# Pairing with a charged strand: a minibinder for a Limosilactobacillus protein

How does a small protein grip a surface made largely of long, charged side chains? Lysine, arginine and glutamate are flexible and comfortable in water, so a binder has to offer them something better than solvent. That was the problem posed by this site on an Lreu_0056 family protein from Limosilactobacillus.

The target sequence: MQETSQKSRLRLTDQQLSILVGLAMDPKWLTEQLNSNQLVYGVIKPSDTVPKGIGENESFLIAAGERQRIIYFSVNEDQTVEIKDSQNNQIRRKKEVTVKQLVRRFYQTSKQQQQVNELVSELRTE

The 82-residue starting binder: LEELFDELFADLRRLRRELRERRIDAGWDVEVERRGRRYEAELEFEVEAEELTPEEEELIAYILAQVRARFARFERRLRRLA

A model of the two together, with the target as the first chain:
């Protein structure tokens, strides 16, 4: 959001959040793409072609290949995360959870944090 | 299809506000699959809270009933797309 008026209660980097989103949607796909160095994080720009229902400034995870799977997401001011799973340029799955729910499930313990940060180190950015 | 998702999730967000007033976090996961010439959909509902009073359990049950009603409407409208 435009400012951290909620005092940055959660201090996740954009890349950390993207990994949590990927774990929430499809952990097997996420790890497979990271292990093959195929997973890219980025932010949608006005010049990008996106499916209907995807707005400007949404973040995404994309894997290369034939492989038209893209996970889009954004964080609302109330810390809800809207996640949209696109296959072949069509949104087929939509999930809403809070950042707190993602952290509790995937980023609570030191071991979980270490595992997420290792995955972040394998993530390419655009 | 995107309009149907948007309408459904707008309804679900309104219902979530009632839970948030009680510090109950709720999430939803809706998946649509094309099976031949028709669409099929599934909804999963997630709630996280440390301890729930009987009143909070009743509120959750009420909200879930409303969520299911909204999802049923979504499914009916999906049928028209096929």
């Amino acid at each position: 959001m435009q400012e951290t008026s909620q005092k940055s209660r959660l201090r996740l980097t954009d890349q950390q959040l993207s990994i949590l989103v990927g774990l929430a949607m499809d952990p097997k796909w996420l790890t497979e793409q990271l292990n093959s160095n195929q997973l890219v994080y980025g932010v949608i720009k006005p010049s990008d072609t996106v499916p209907k229902g995807i707005g400007e400034n949404e973040s995404f995870l994309i894997a290369a290949g034939e492989r038209q799977r893209i996970i889009y997401f954004s964080v609302n001011e109330d810390q809800t995360v809207e996640i949209k799973d696109s296959q072949n340029n069509q949104i087929r799955r939509k999930k809403e959870v809070t950042v707190k729910q993602l952290v509790r499930r995937f980023y609570q313990t030191s071991k979980q944090q270490q595992q997420v940060n290792e995955l972040v180190s394998e993530l390419r950015t655009e | 299809l995107e309009e149907l998702f948007d309408e459904l999730f707008a309804d679900l967000r309104r219902l979530r506000r009632e839970l948030r007033e009680r510090r109950i976090d709720a999430g939803w996961d809706v998946e649509v699959e094309r099976r031949g010439r028709r669409y099929e959909a599934e909804l999963e509902f997630e709630v996280e809270a440390e301890e729930l009073t009987p009143e909070e359990e009743e509120l959750i049950a009420y909200i879930l009933a409303q969520v299911r009603a909204r999802f049923a409407r979504f499914e009916r409208r999906l049928r028209r797309l096929a």

In the starting model, the binder's first strand paired with a target strand through backbone hydrogen bonds, joining binder W28, V30 and V32 to target E96, K94 and R92 respectively. The binder's first helix lay alongside, contributing aromatic and charged side chains.

All structures and binding changes here were computational predictions, not laboratory observations. At each step, a script made substitutions in the best design so far, the incumbent, and the variant was compared with it.

## Step 1: R20K and E33R

Predicted binding by the R20K/E33R variant resembled that of the incumbent. On the binder's first helix, R20 had rested against target D78 and formed a salt bridge with it, whereas K20 hydrogen-bonded to the D78 backbone. Position 33, on the first strand, had no lasting target contact in either form. The starting design stayed.

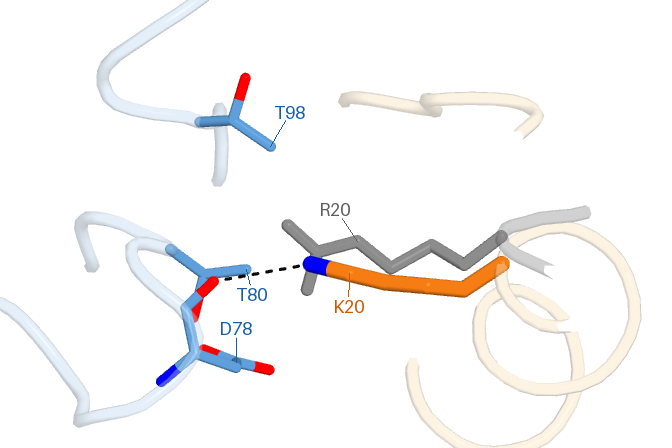
R20K near target D78, T80 and T98, with the old side chain in gray, the new one in orange and target residues in blue. Each close-up shows one of several predicted models, with close polar atoms joined by dashes; the text counts only contacts that most of the models share.

## Step 2: F9Y

Between the incumbent and the F9Y variant, the better predicted binder was the incumbent, by far. Binder F9 had packed from the helix against target K94 and E96. Tyrosine kept that packing and added hydrogen bonds to the backbone of K94 and K95, but binder R13 stopped packing on E96. The hydroxyl may have intruded on the strand pairing, at a cost that its new bonds could not repay.

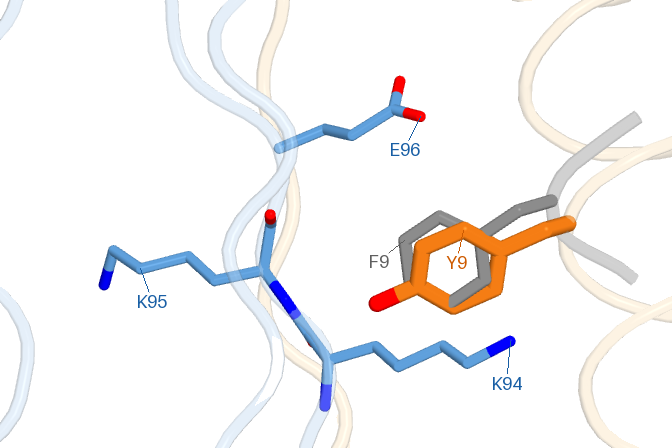
F9Y beside target K94, K95 and E96.

## Step 3: F5E

For F5E, the computed result was a large loss of binding relative to the incumbent. The helix residue F5 had lain against target I91, R92 and K94. Glutamate traded this for a salt bridge with K94, while binder D6 lost its own bridge to that lysine and R13 its packing on E96. A complementary charge was apparently a poor replacement for a broad nonpolar surface.

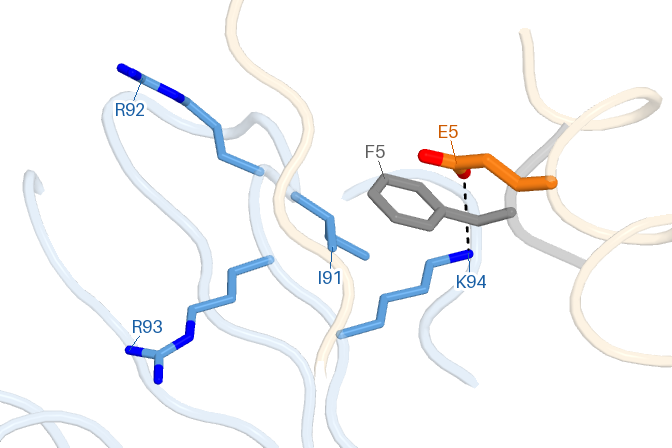
F5E beside target I91, R92, R93 and K94.

## Step 4: D6W

With D6W, the binder's predicted affinity fell sharply. Binder D6 had formed a salt bridge from the helix to target K94. The tryptophan variant could not be placed reliably on the target, leaving it unclear whether bulk or lost charge was responsible.

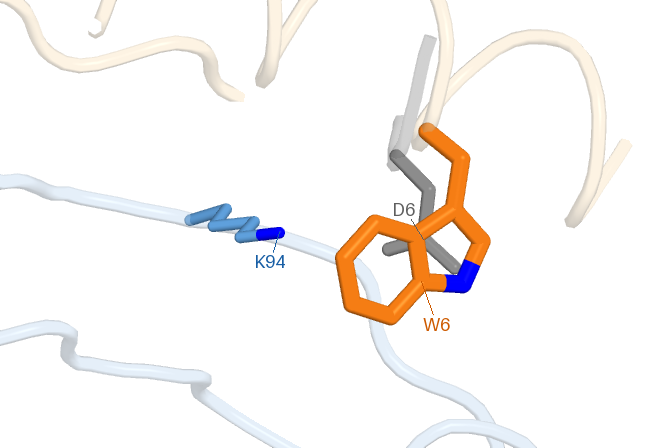
D6W near target K94, with the variant overlaid on the earlier design's pose.

## Step 5: E50Q

Carrying E50Q, the binder was expected to underperform the incumbent. Neither side chain at this loop position touched the target consistently, so direct contacts did not explain the loss. Removing a negative charge may have weakened longer-range attraction to nearby target R104.

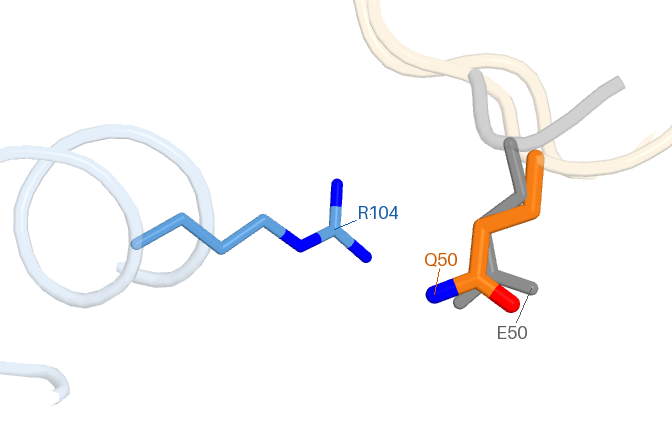
E50Q near target R104.

## Step 6: R13W and D25Y

Modelled binding by the R13W/D25Y variant trailed the incumbent's badly. Binder R13 had bridged from the helix to target E82 and E96, and D25, on the first strand, had leaned on target Q101. With both charges replaced by aromatic rings, no dependable pose emerged. Neither substitution could be blamed individually.

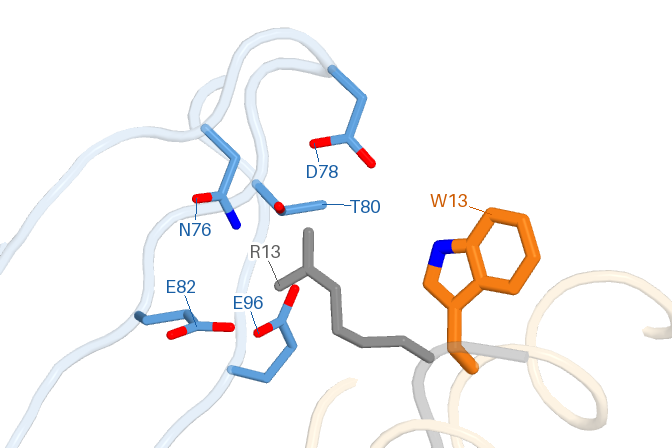
R13W among target N76, D78, T80, E82 and E96.

## Step 7: R13F and V30L

Of the incumbent and the R13F/V30L variant, the incumbent was predicted to bind far better. Phenylalanine could not reproduce R13's salt bridges. Binder V30 had hydrogen-bonded to target K94 through its backbone, which leucine could also do, though it favors strands less than valine. The complex was too uncertain to show which change mattered.

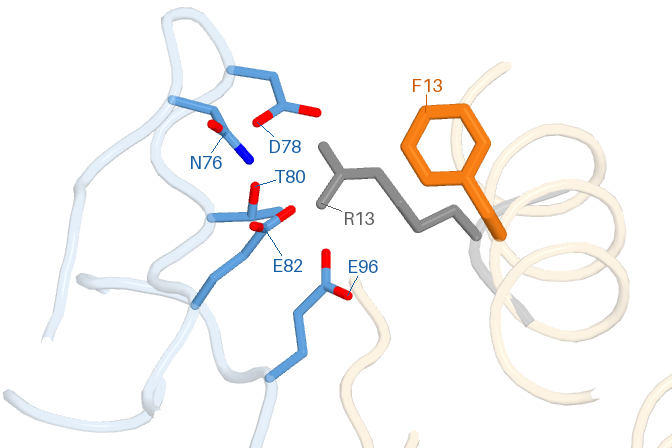
R13F among target N76, D78, T80, E82 and E96.

## Step 8: E2K and R13Q

The binding prediction for E2K with R13Q was a steep loss against the incumbent. Binder E2, at the start of the helix, had touched target K52, so lysine there risked repulsion. Glutamine at 13 offered no charge to target E82 and E96. Either could have contributed, and the model found no convincing arrangement.

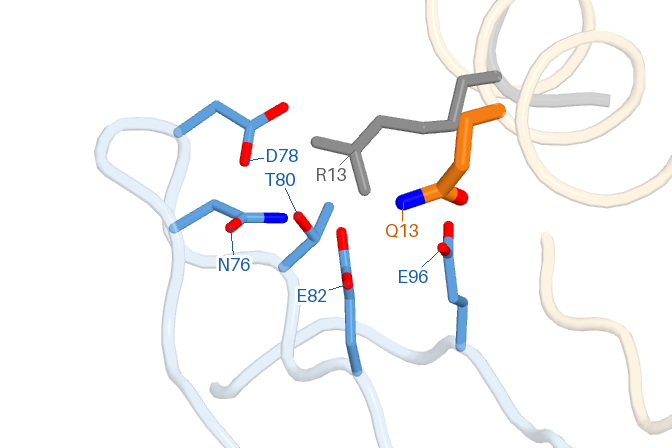
R13Q near target D78, T80, E82 and E96, with the variant overlaid on the earlier design's pose.

## Step 9: E2Y

With E2Y, computed affinity stayed about where it was. The tyrosine kept the contact with target K52 and extended it to G53, while binder D6 lost its salt bridge with K94. The changes may have offset each other, or neither mattered much. The starting design remained the incumbent.

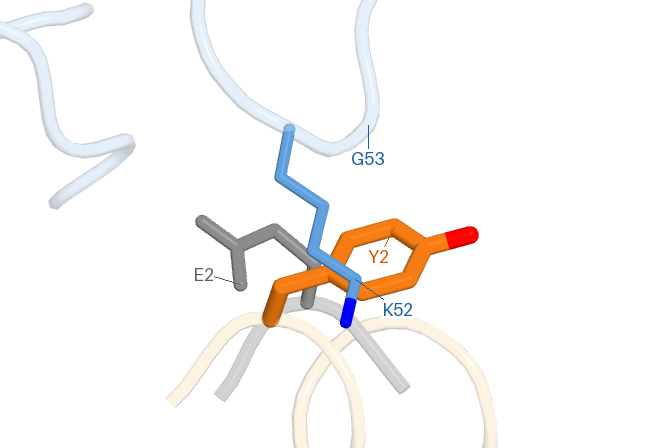
E2Y beside target K52 and G53.

## Step 10: D25N

With D25N included, the binder was predicted to fall short of the incumbent. Asparagine packed on target Q101 as aspartate had. Binder R20 even gained a hydrogen bond to target T80, and D29 gained packing on R93. These contacts did not account for the loss, but the missing charge might, since Q101 sat on a target helix bearing K100, R104 and R105.

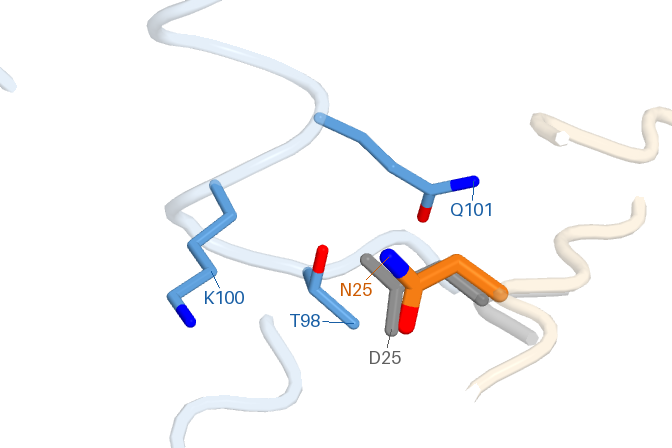
D25N near target T98, K100 and Q101.

## Step 11: E2Q and W28L

Predicted binding by the E2Q/W28L variant lagged far behind the incumbent's. Q2 left target K52 and only grazed I91 and K94. L28 preserved the strand's backbone bond to target E96 and packed against that residue. Elsewhere, binder R20 gained a hydrogen bond to T80, but R13 lost its bridge to E82 and its packing on E96. That disruption may have been costly, though it could not be traced to either substitution alone.

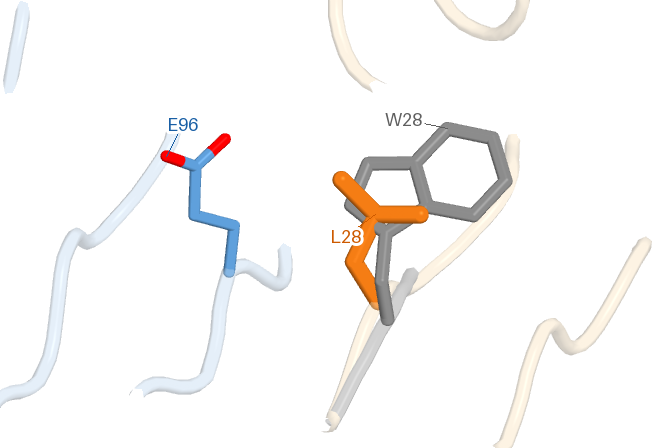
W28L beside target E96.

## Step 12: R13H

Given the incumbent and the R13H variant, the model favored the incumbent as the better binder. Histidine hydrogen-bonded to target E96, where arginine had formed salt bridges with both E82 and E96. Shorter and mostly neutral, it probably could not serve both carboxylates. This substitution came alone, making it the cleanest evidence for arginine here.

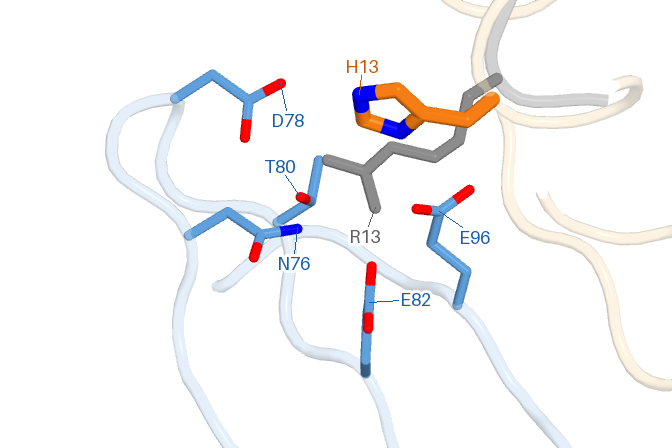
R13H among target N76, D78, T80, E82 and E96.

## Step 13: V30S

For V30S, the predicted outcome was a heavy loss of binding relative to the incumbent, with no trustworthy pose. Serine still had the backbone atoms that V30 used to bond with target K94. Valine's branched, nonpolar side chain may therefore have been needed to hold the binder's strand in shape.

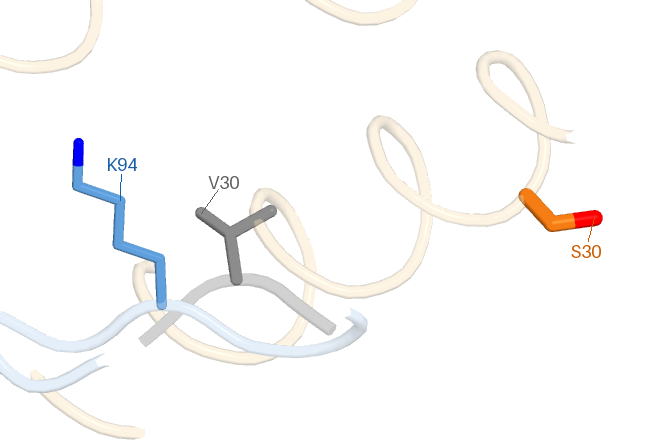
V30S near target K94, with the variant overlaid on the earlier design's pose.

## Step 14: D29W

With D29W, modelled affinity dropped steeply. On the binder's pairing strand, D29 had formed salt bridges with target R93 and K95 and packed against the latter. The variant had no well-defined position on the target, plausibly because a bulky neutral ring had replaced a small anion between positive charges.

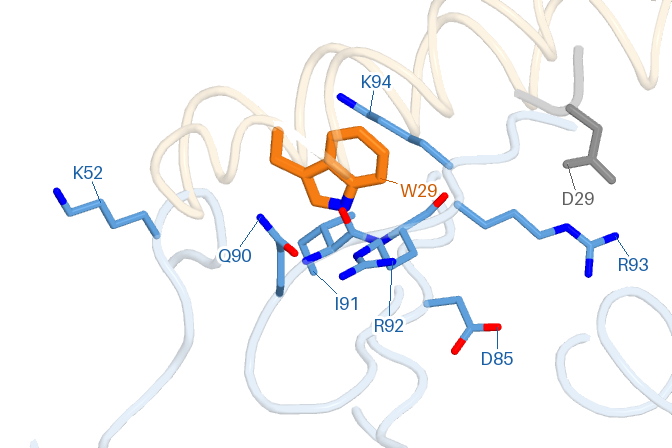
D29W near target R92, R93 and K94, with the variant overlaid on the earlier design's pose.

## Step 15: D6Y

Bearing D6Y, the binder was expected to do far worse than the incumbent. Like tryptophan, tyrosine removed the charge facing target K94 and left the pose unresolved. Since that salt bridge had vanished in step 9 without an evident penalty, aromatic bulk seemed the likelier problem.

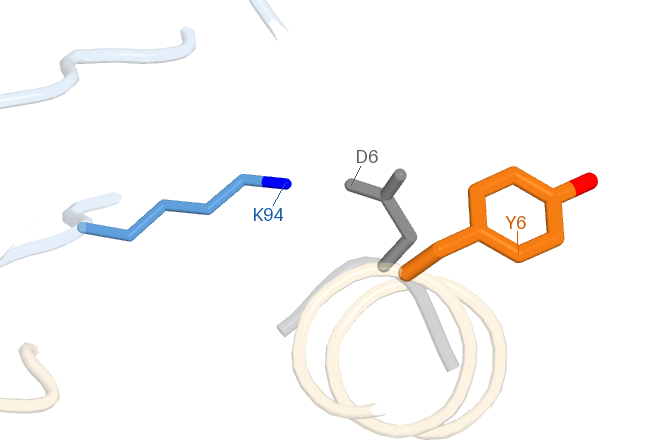
D6Y near target K94, with the variant overlaid on the earlier design's pose.

## Step 16: R16V

Computed binding by the R16V variant trailed that of the incumbent. Binder R16 had reached from the helix to form a salt bridge with target E96, which valine scarcely brushed. R20 switched its bridge from D78 to E96, and both F9 and R13 stopped packing on E96. New contacts from binder D25 to target R104 and from W28 to K94 apparently did not compensate.

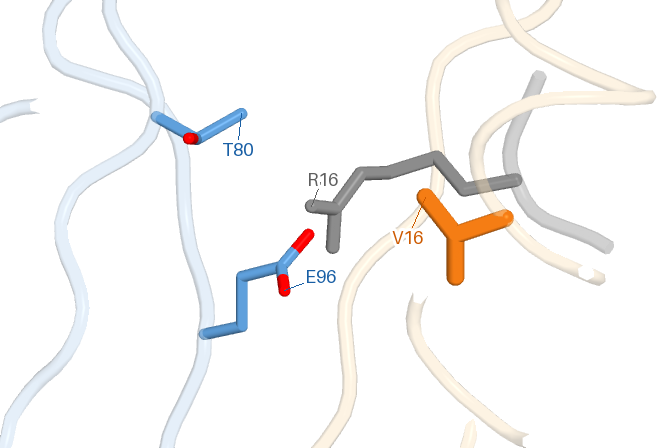
R16V near target T80 and E96.

## Step 17: G27P

Between the incumbent and the G27P variant, the stronger predicted binder was the incumbent. On the first strand, G27 had lightly touched target E96, V97 and Q101. Proline packed on Q101, and the binder shifted. D25 gained a salt bridge with target K100 and R16 a hydrogen bond to the D78 backbone, but E2, F9 and R13 lost packing on K52, K94 and E96 respectively. Proline's rigid backbone may have pulled the helix off its seat.

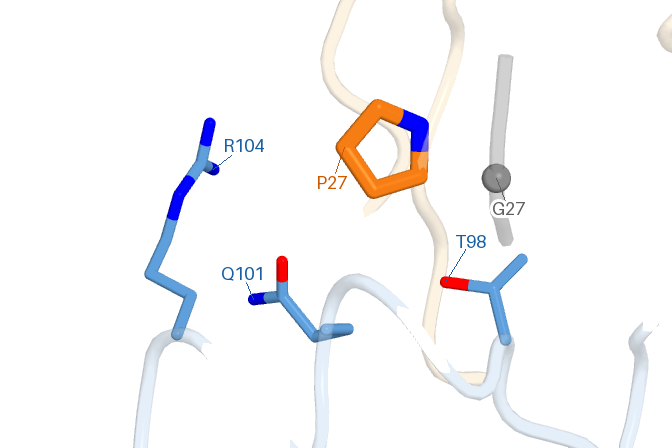
G27P near target T98, Q101 and R104, with the old binder overlaid on the new pose.

## Step 18: D6E and E50D

For D6E with E50D, the predicted result was a gain in binding over the incumbent. Both substitutions kept their negative charge. E6 gave up the salt bridge with target K94 and made only glancing contact, while D50 formed a bridge to target R104 that E50 had not. Binder D29 also gained packing on R93. The new bridge was a tempting explanation, but neither substitution was tested alone. Both were carried forward in the new incumbent.

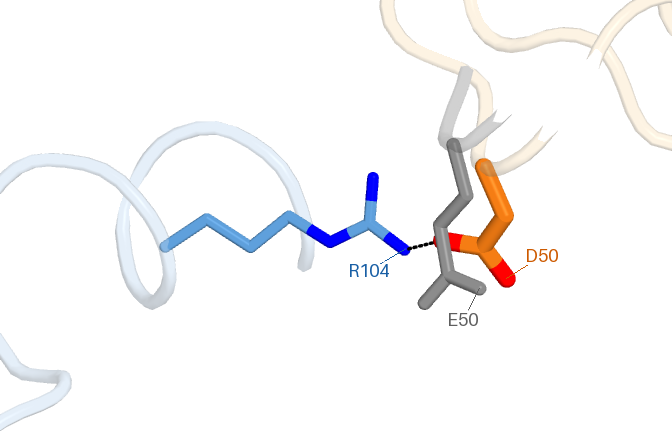
E50D beside target R104.

## Step 19: E48S

With E48S, predicted affinity rose. In the incumbent, E48 on the binder's second strand had packed on target Q101 and formed a salt bridge with R104. Serine hydrogen-bonded to both, while binder D29 lost its packing on R93. A short hydroxyl side chain may have fitted against the target helix more easily than a long carboxylate next to D50. The substitution was kept.

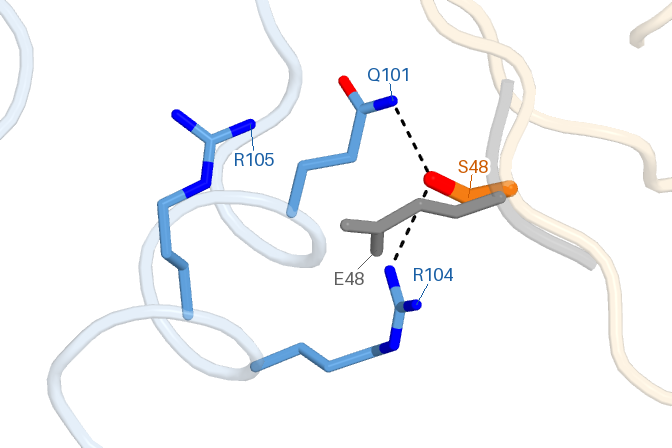
E48S near target Q101, R104 and R105.

## What the target asked of a binder

The best design combined D6E, E50D and E48S. It had a confidently modelled interface and was predicted to bind far better than the start.

Its sequence: LEELFEELFADLRRLRRELRERRIDAGWDVEVERRGRRYEAELEFEVSADELTPEEEELIAYILAQVRARFARFERRLRRLA

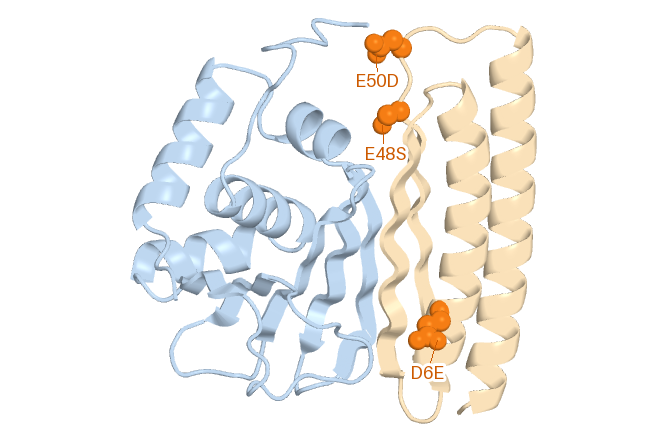
The final complex, with the target in pale blue, the binder in pale orange and the side chains that differ from the start as orange spheres.

The predictions favored a binder strand paired with target R92, K94 and E96, with valine at binder position 30 and aspartate at 29 facing R93 and K95. On the binder's helix, they favored phenylalanines at 5 and 9 against the target strand, and arginines at 13 and 16 for target E96, with R13 also reaching E82. Position 20 appeared to accept either arginine or lysine near D78.

Toward the target helix, the preference was for serine at binder position 48, bonded to Q101 and R104, and for acids at 25 and 50. D50's salt bridge did not persist in the final model, so its role may have been more diffuse.

The changes to avoid were aromatics at binder positions 6 and 29, a charge at 5, a hydroxyl at 9 or 30, proline at 27, and neutral replacements at 13, 16, 25 or 50. Extra contacts alone were an unreliable guide: the predictions favored refining the edge of the interface while preserving its strand pairing, aromatic packing and central salt bridges.